Scientist: A tyrosine on a strand of CsiV, the peptidoglycan-binding protein from Marinobacterium, marks a site where greasy side chains mix with several arginines.

The target sequence is: MITRFNALLAALLMACAFSAQAAQGDYTVEVLIFSQSGYGDGAAPYELMDANSPPPAIAESSQPSPYNGLPFSQLESLPRDRFQLGDDAARLRREGYQILWHGGWYQNVSTGRNPYVRIQSGDGRVDGVIKVDRGRYLHFKPDLLLSRSAAAETASPRYRFKQSRRMRSEQLHYLDHPHFGMLVIINPLR

The starting minibinder, 86 residues long, is: MTANDLLREFIFAALKVPGVGEAFQSGFEILENATDEELKEIFTSKELFEELLESQREEIPDDELYEAFKEIMREIREKYLEEEKQ

Predicted starting complex, target first:
């Protein structure tokens, strides 16, 4: 009796593990980028760029420039009624934070090559690319230029936000910065 | 209350502490990687919860930031326990 119970539990765990490895399926990616108003004179490790610098190159020299990533308009966008971070965005706005970019897309995340997705806000405060890879885990790789102020005529400083973060599907992740914040959730389609 | 809900509460509380985000990074990572079962076990046990807080002492060496971390986490635990009664 005890042996059969342990075997059943082990089989359940093995089934879950196989599902996680075998799933090279469609995902939704939802990203919420916001600014932290006026705080952060602290010495956070970030790369400051001038307001007129072109976006930095993300890929190595023999690859297409990441700034030539897929335009967001060519992706299947996640409709707003399926956002999971909508309440978070509303809470951020109520608490005085500014939403720089909030969107999502459907992506078939393969273990091989995955596209860079171009992310641009209409007011110029966000420009760059995001890549979602899958190896043993999902990896989320933003390389963005972010500004606290709209549009380049004021010569507002831009900060490079470049990370590679391991992600668990269905879990909320927070990527911190002294002047910004990013919430990410990646879900498998089921 | 899910692990994602606890993380939300921690993030929003931490955002109110100026310049704190890097100091609290280890705390964010714990909540990001915990399952609902792991969090329930930790948050319903005073001993395990206090061990979690103590594990962050060396990650948050600044005394004022460490006290802020503990206050935030204790407020979140209080919310968690209150919701478990419902």
């Amino acid at each position: 009796m005890i042996t059969r119970f342990n075997a059943l539990l082990a089989a359940l765990l093995m089934a879950c593990a196989f599902s996680a490895q075998a799933a090279q399926g469609d995902y939704t990616v939802e990203v919420l980028i916001f600014s932290q108003s006026g705080y952060g004179d602290g010495a956070a490790p970030y790369e400051l760029m001038d307001a007129n610098s072109p976006p930095p190159a993300i890929a190595e020299s023999s690859q297409p420039s990441p700034y030539n990533g897929l335009p967001f308009s060519q992706l299947e966008s996640l409709p707003r009624d399926r956002f999971q971070l909508g309440d978070d965005a509303a809470r951020l706005r109520r608490e005085g934070y500014q939403i720089l970019w909030h969107g999502g897309w459907y992506q078939n995340v393969s273990t091989g090559r995955n596209p860079y997705v171009r992310i641009q806000s209409g007011d110029g405060r966000v420009d760059g690319v995001i890549k979602v890879d899958r190896g043993r885990y999902l990896h989320f790789k933003p390389d963005l230029l972010l500004s606290r102020s709209a549009a380049a005529e004021t010569a507002s400083p831009r900060y490079r936000f470049k990370q590679s973060r391991r992600m668990r599907s269905e879990q909320l992740h927070y990527l911190d910065h002294p002047h910004f914040g990013m919430l990410v959730i990646i879900n498998p389609l089921r | 209350m899910t692990a994602n809900d606890l993380l939300r509460e921690f993030i929003f509380a931490a955002l109110k502490v100026p310049g704190v985000g890097e100091a609290f990074q280890s705390g964010f990572e714990i909540l990001e990687n915990a399952t609902d079962e792991e969090l329930k076990e930790i948050f319903t046990s005073k001993e395990l919860f206090e061990e979690l807080l103590e594990s962050q002492r060396e990650e948050i060496p600044d005394d004022e930031l460490y006290e802020a971390f503990k206050e935030i986490m204790r407020e979140i635990r209080e919310k968690y326990l209150e919701e478990e009664k419902q």

How do they meet?

Colleague: Every structure and binding effect we discuss is computed, not measured. On the binder's first helix, R8 and E9 form salt bridges with target D88 and R91, while F12 lies against target D88, R91 and L92. Binder I11 and F28 meet that tyrosine, Y174. On the second helix, E32 pairs with target R165, rests against H173 and hydrogen-bonds to the Y174 backbone.

Scientist: What does F12A+L15I+E32L do?

Colleague: It is predicted to weaken binding greatly. Alanine reaches only target R91, and isoleucine stays against target F34 and Y97 but loses a backbone hydrogen bond to Y97. Leucine cannot make E32's salt bridge or its bond to target Y174. The binder shifts, and any of these losses could matter.

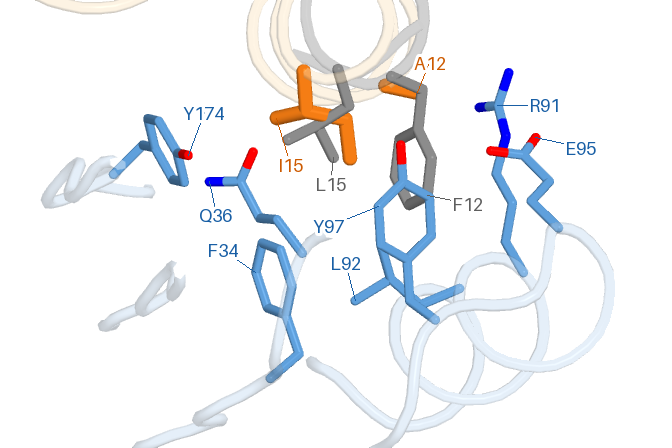
L15I and F12A near target F34, R91, L92 and Y97, with old side chains gray, new ones orange and target residues blue. Throughout, dashed lines are the polar contacts of just the one model drawn; the text goes by what most predictions agree on, which may be fewer bonds.

Scientist: And R8V+E22Y+Q25E, again from the start?

Colleague: That is predicted to impair binding. Valine gives up the salt bridge to target D88. In the second helix, Y22 trades a backbone bond to target D176 for contact with P178, while E25 finds no steady partner. The lost charge pair may contribute.

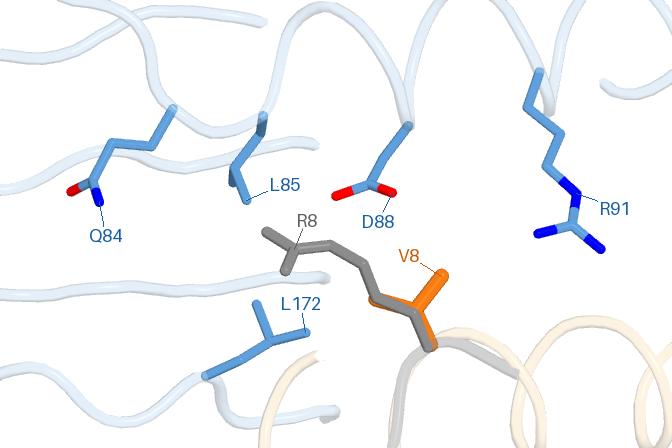
R8V beside target D88, R91 and L172.

Scientist: How about A3N+R8K+A34L?

Colleague: This mutant is predicted to be harmful, though the contacts don't show why. Lysine preserves the bridge to target D88, and binder positions 3 and 34 only graze the target, before and after.

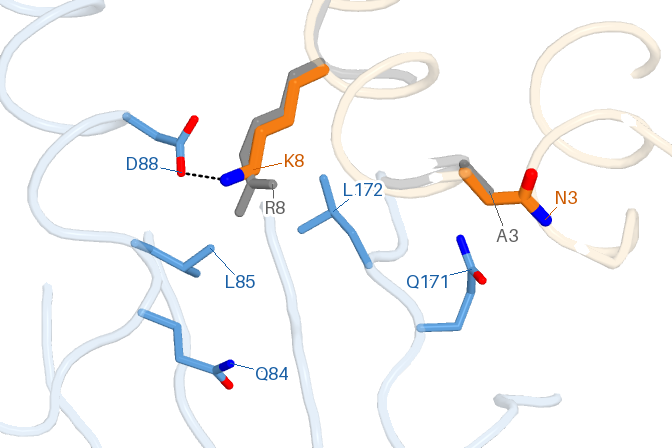
R8K and A3N with target D88, Q171 and L172.

Scientist: What happens with N33M+T35E?

Colleague: Predicted binding stays about the same. At the end of the second helix, methionine keeps the backbone bond to target R168 and settles against Y137 and R168. Binder E35, in the following loop, forms a salt bridge with that arginine. The extra contacts bring no clear benefit, so the start remains the best design so far.

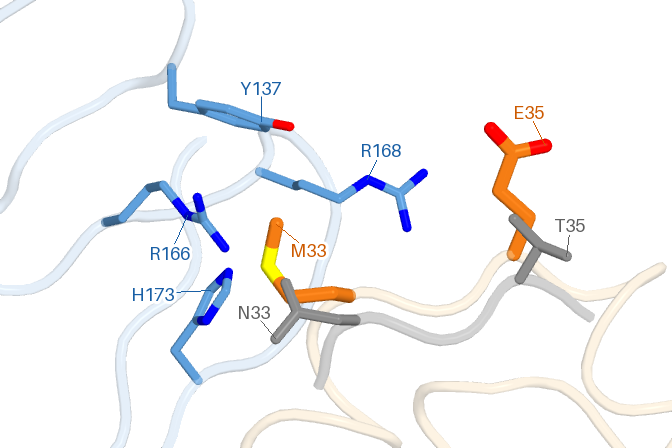
N33M and T35E near target Y137 and R168.

Scientist: And Q25H+E32L?

Colleague: The pair is predicted to impair binding severely. Binder position 25 had little contact to lose, but leucine at 32 again drops the links to target R165 and Y174, and the binder moves. I suspect the missing carboxylate, which can both pair with arginine and accept a backbone hydrogen bond.

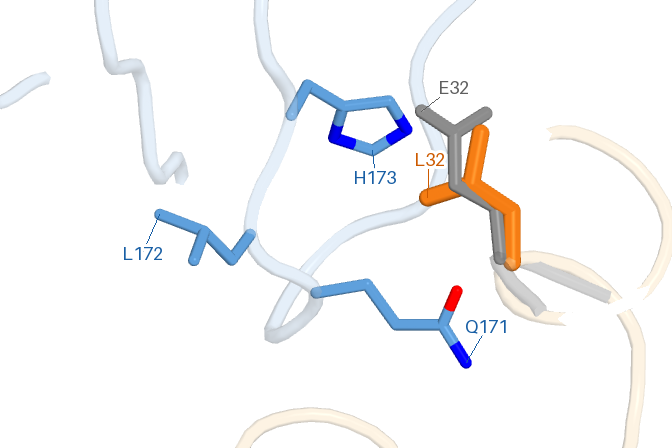
E32L near target Q171, L172 and H173, with the old binder laid onto the new pose.

Scientist: What about F12L+E32D?

Colleague: It is predicted to weaken binding. Aspartate retains the bridge to target R165 but misses the Y174 backbone in a shifted pose. Leucine holds target R91 while losing D88 and L92. Shorter reach at either position could be responsible.

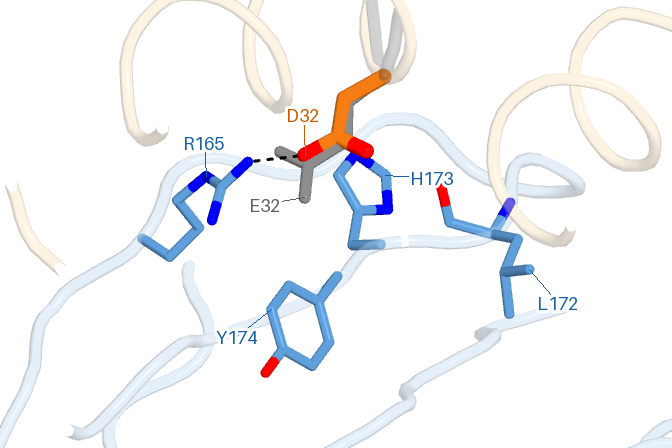
E32D with target R165, H173 and Y174, the old binder overlaid on the new pose.

Scientist: How does N4Y+E22K+E32Q fare?

Colleague: These replacements are predicted to be harmful. Binder N4, early in the first helix, hydrogen-bonds to the backbone of target E170 and L172; tyrosine exchanges those bonds for packing against L172 and I185. K22 loses the bond to target D176, and Q32 offers target R165 only a neutral hydrogen bond. The pose shifts, and the new packing apparently cannot repay the polar losses.

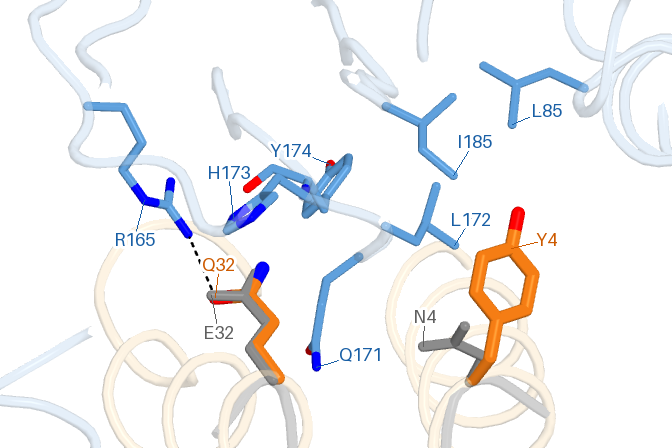
N4Y and E32Q among target R165, L172, H173 and I185, with the old binder superimposed on the new pose.

Scientist: And E9L+F12R+E32Q?

Colleague: That mutant is predicted to weaken binding sharply. The salt bridges to target R91 and R165 both vanish, although glutamine keeps the bond to Y174. The new arginine also puts positive charge beside target R91, probably adding repulsion.

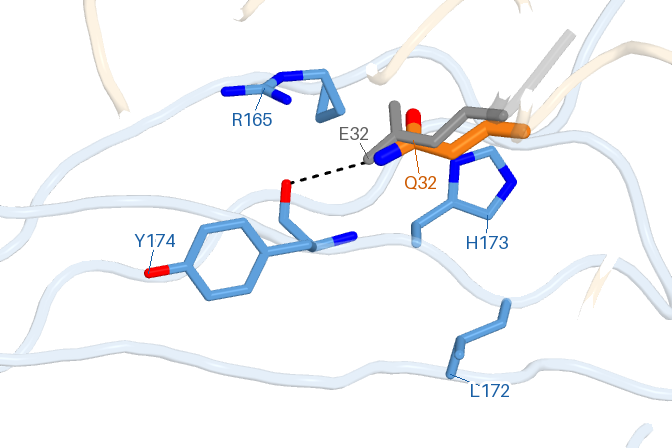
E32Q beside target R165, H173 and Y174.

Scientist: What comes of F12M+E32K+N33D?

Colleague: It is predicted to be very harmful. Methionine retains contact with target R91 and L92, but lysine loses the links to target R165 and Y174, and aspartate loses the backbone bond to target R168. The binder repositions. Reversing the charge that faced an arginine is a plausible cause, though not an isolated one.

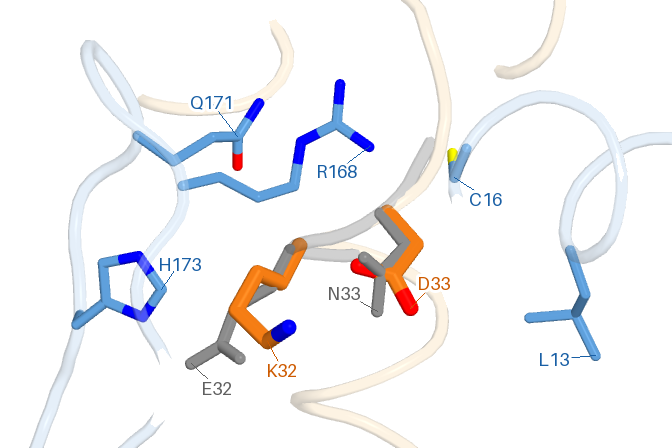
E32K and N33D near target R168, Q171 and H173, with the old binder laid onto the new pose.

Scientist: What about N33F+A34S?

Colleague: This pair is predicted to improve binding, and it becomes the best design so far. Phenylalanine keeps the backbone bond to target R168 and spreads across Y137, R166, M167, R168 and H173. A flat ring suits aromatic neighbours and the long stems of arginines. Serine only brushes the target, so F33 is the likelier contributor. Both carry forward, even though binder L15 loses its bond to target Y97.

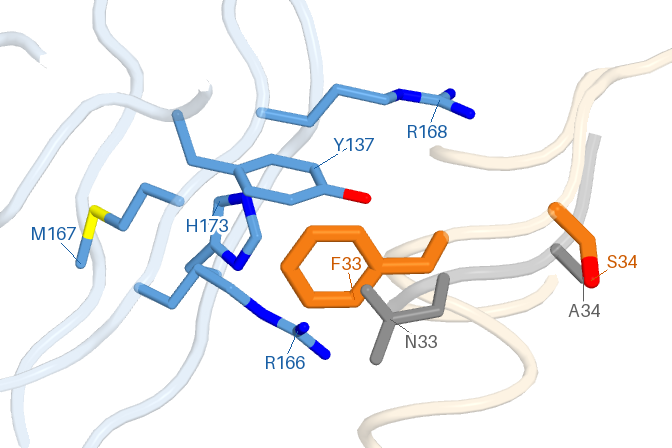
N33F and A34S with target Y137, R166, M167, R168 and H173.

Scientist: On that design, what does F12E+G19M+F28V do?

Colleague: It is predicted to impair binding greatly. Glutamate bridges to target R91, but sacrifices the ring's packing and sits near the like-charged target E95. In the binder's loop, M19 loses glycine's backbone bond to target Y39, while V28 still touches target Y174. A charge pair seems a poor substitute for the ring.

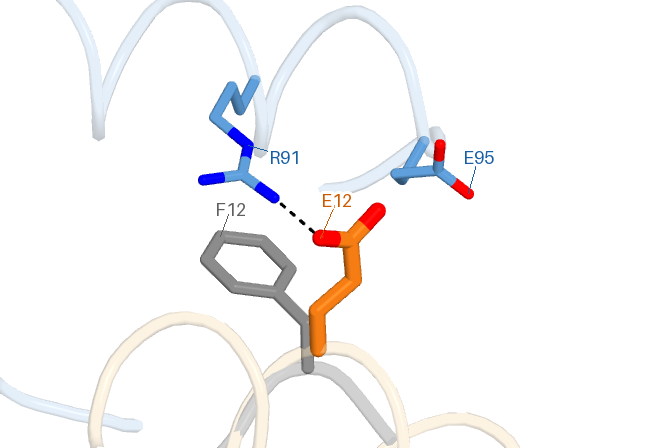
F12E near target R91 and E95, the old binder overlaid on the new pose.

Scientist: And R8M+F28Y+E32D?

Colleague: The combination is predicted to be harmless, but offers no gain and isn't kept. Methionine loses the salt bridge yet lies against target D88, L172 and L183. Tyrosine adds contact with target D176. Aspartate here holds both target R165 and the Y174 backbone, so the shorter acid appears workable in this setting.

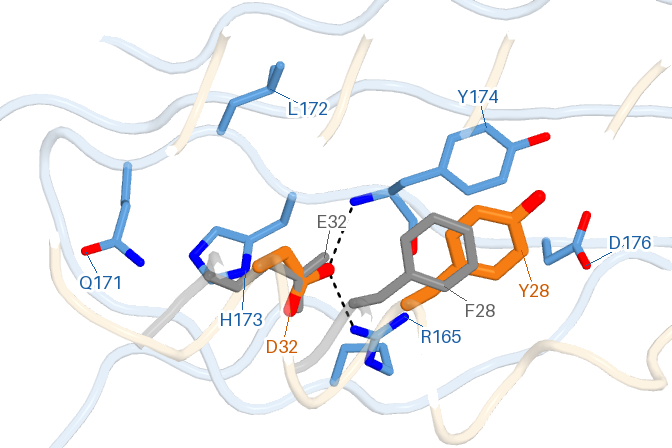
E32D and F28Y beside target R165, H173, Y174 and D176.

Scientist: How does F12L+K16M do?

Colleague: It is predicted to weaken binding drastically. Beforehand, F12 lies against target R91, L92 and E95, while K16, a turn further along, just skims E95. The mutant cannot be placed reliably, so its contacts are unknown. Losing the ring is my tentative explanation.

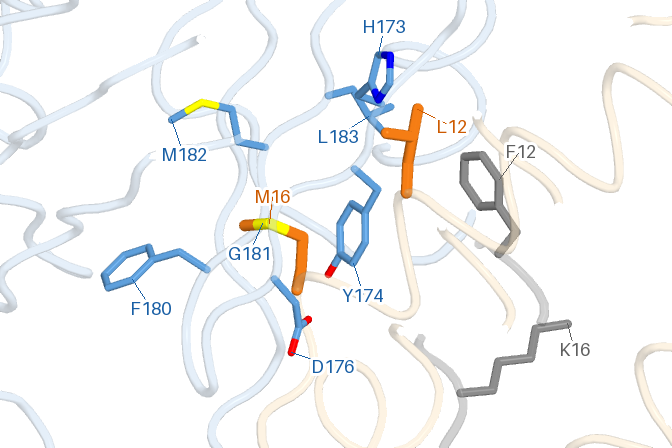
F12L and K16M, with the mutant laid onto the earlier design's pose and target H173, Y174, D176 and L183 drawn.

Scientist: What about A3E+F12Y+E22F?

Colleague: That is predicted to be harmful. E3 gains a bridge to target R168, Y12 hydrogen-bonds to target D88 while keeping R91 and L92, and F22 meets target D176, H177 and P178. Binder P18 leaves target Y39, but the contacts don't readily explain the decline.

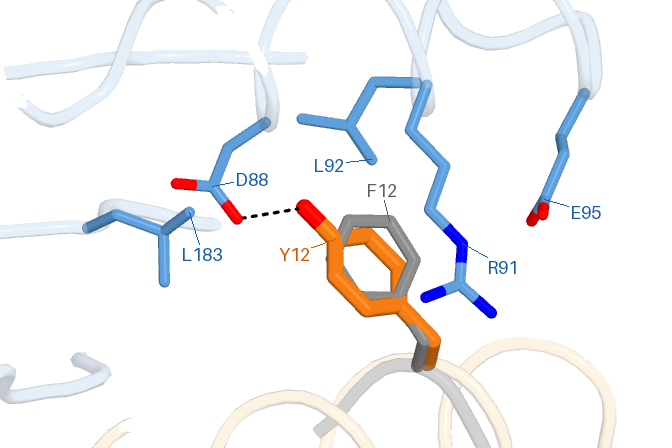
F12Y among target D88, R91, L92 and E95.

Scientist: And L7V+V20G+E58K?

Colleague: This mutant is predicted to strengthen binding, so all three replacements join the best design so far. Valine in the first helix touches target L172, as leucine did. Positions 20 and 58, in the second and fourth helices, have no lasting target contact either way. Elsewhere, binder I11 gains target L172, F12 regains target D88 and E22 recovers its bond to target D176, while F33 loses its backbone bond to target R168. Subtle resettling might explain the gain, but no single replacement can claim it.

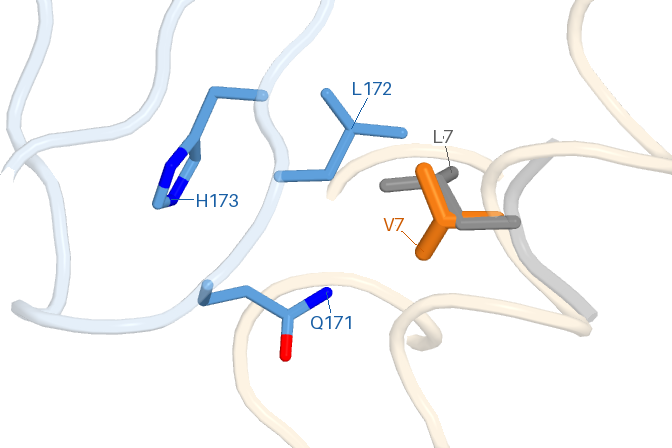
L7V beside target Q171, L172 and H173.

Scientist: From there, what does R8K+F28Y do?

Colleague: It is predicted to be harmless, without earning a place. Lysine maintains the bridge to target D88, and tyrosine stays against target Y174. Binder E29 switches its salt bridge from target R166 to R165, and binder I11 loses some packing. Conserving the charge and the ring seems sufficient here.

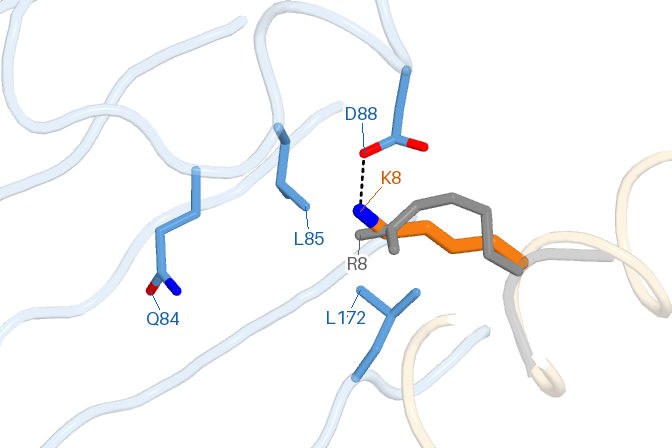
R8K with target D88 and L172.

Scientist: And K16E+E22F?

Colleague: Predicted binding is essentially unchanged, and neither replacement is kept. Glutamate brings negative charge near target E95, where lysine made only glancing contact. Phenylalanine adds packing against target Y39 and preserves the backbone bond to D176. The effects may cancel, or both may be small.

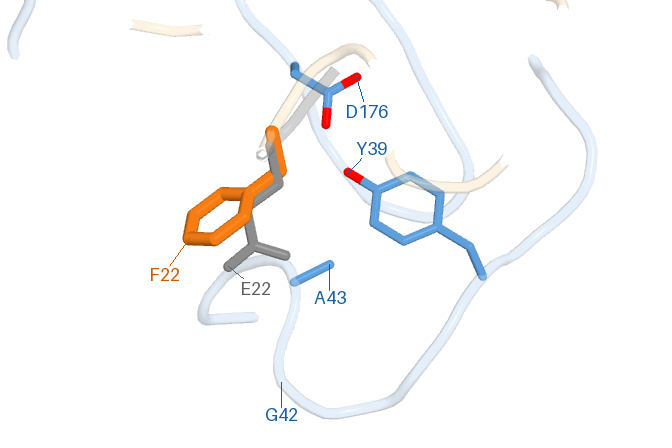
E22F near target Y39 and D176.

Scientist: Which design comes out best overall?

Colleague: The one carrying L7V+V20G+N33F+A34S+E58K. Together these are predicted to improve binding greatly over the start, and the interface is modelled with confidence.

Its sequence is: MTANDLVREFIFAALKVPGGGEAFQSGFEILEFSTDEELKEIFTSKELFEELLESQRKEIPDDELYEAFKEIMREIREKYLEEEKQ

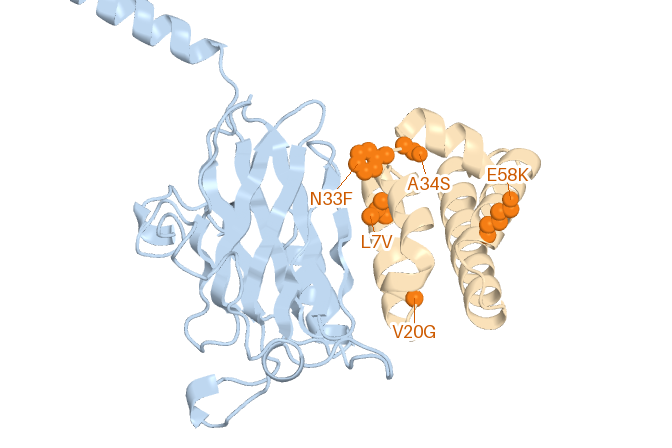
The whole final complex, with the target pale blue, the binder pale orange and side chains that differ from the start as orange spheres.

Scientist: So what does this target want from a binder?

Colleague: The predictions favor phenylalanine at binder position 12, against target R91 and L92; an acid at 32, reaching target R165 and the Y174 backbone; and phenylalanine at 33, beside target Y137 and H173. Around them, the favored design uses N4 to bond to the target's backbone, E9 to pair with target R91, and hydrophobic residues at 7, 11, 15 and 28 to cover target L172, Y174, F34 and Y97. Binder position 8 can accept lysine or methionine in some combinations, and 28 can accept tyrosine.

They argue against neutral or positive residues at 32, and against replacing F12, even with tyrosine. Those changes always come with others, so their individual costs are inferred. Nor should you trust an added salt bridge by itself, since several mutants gain one with no improvement in predicted binding.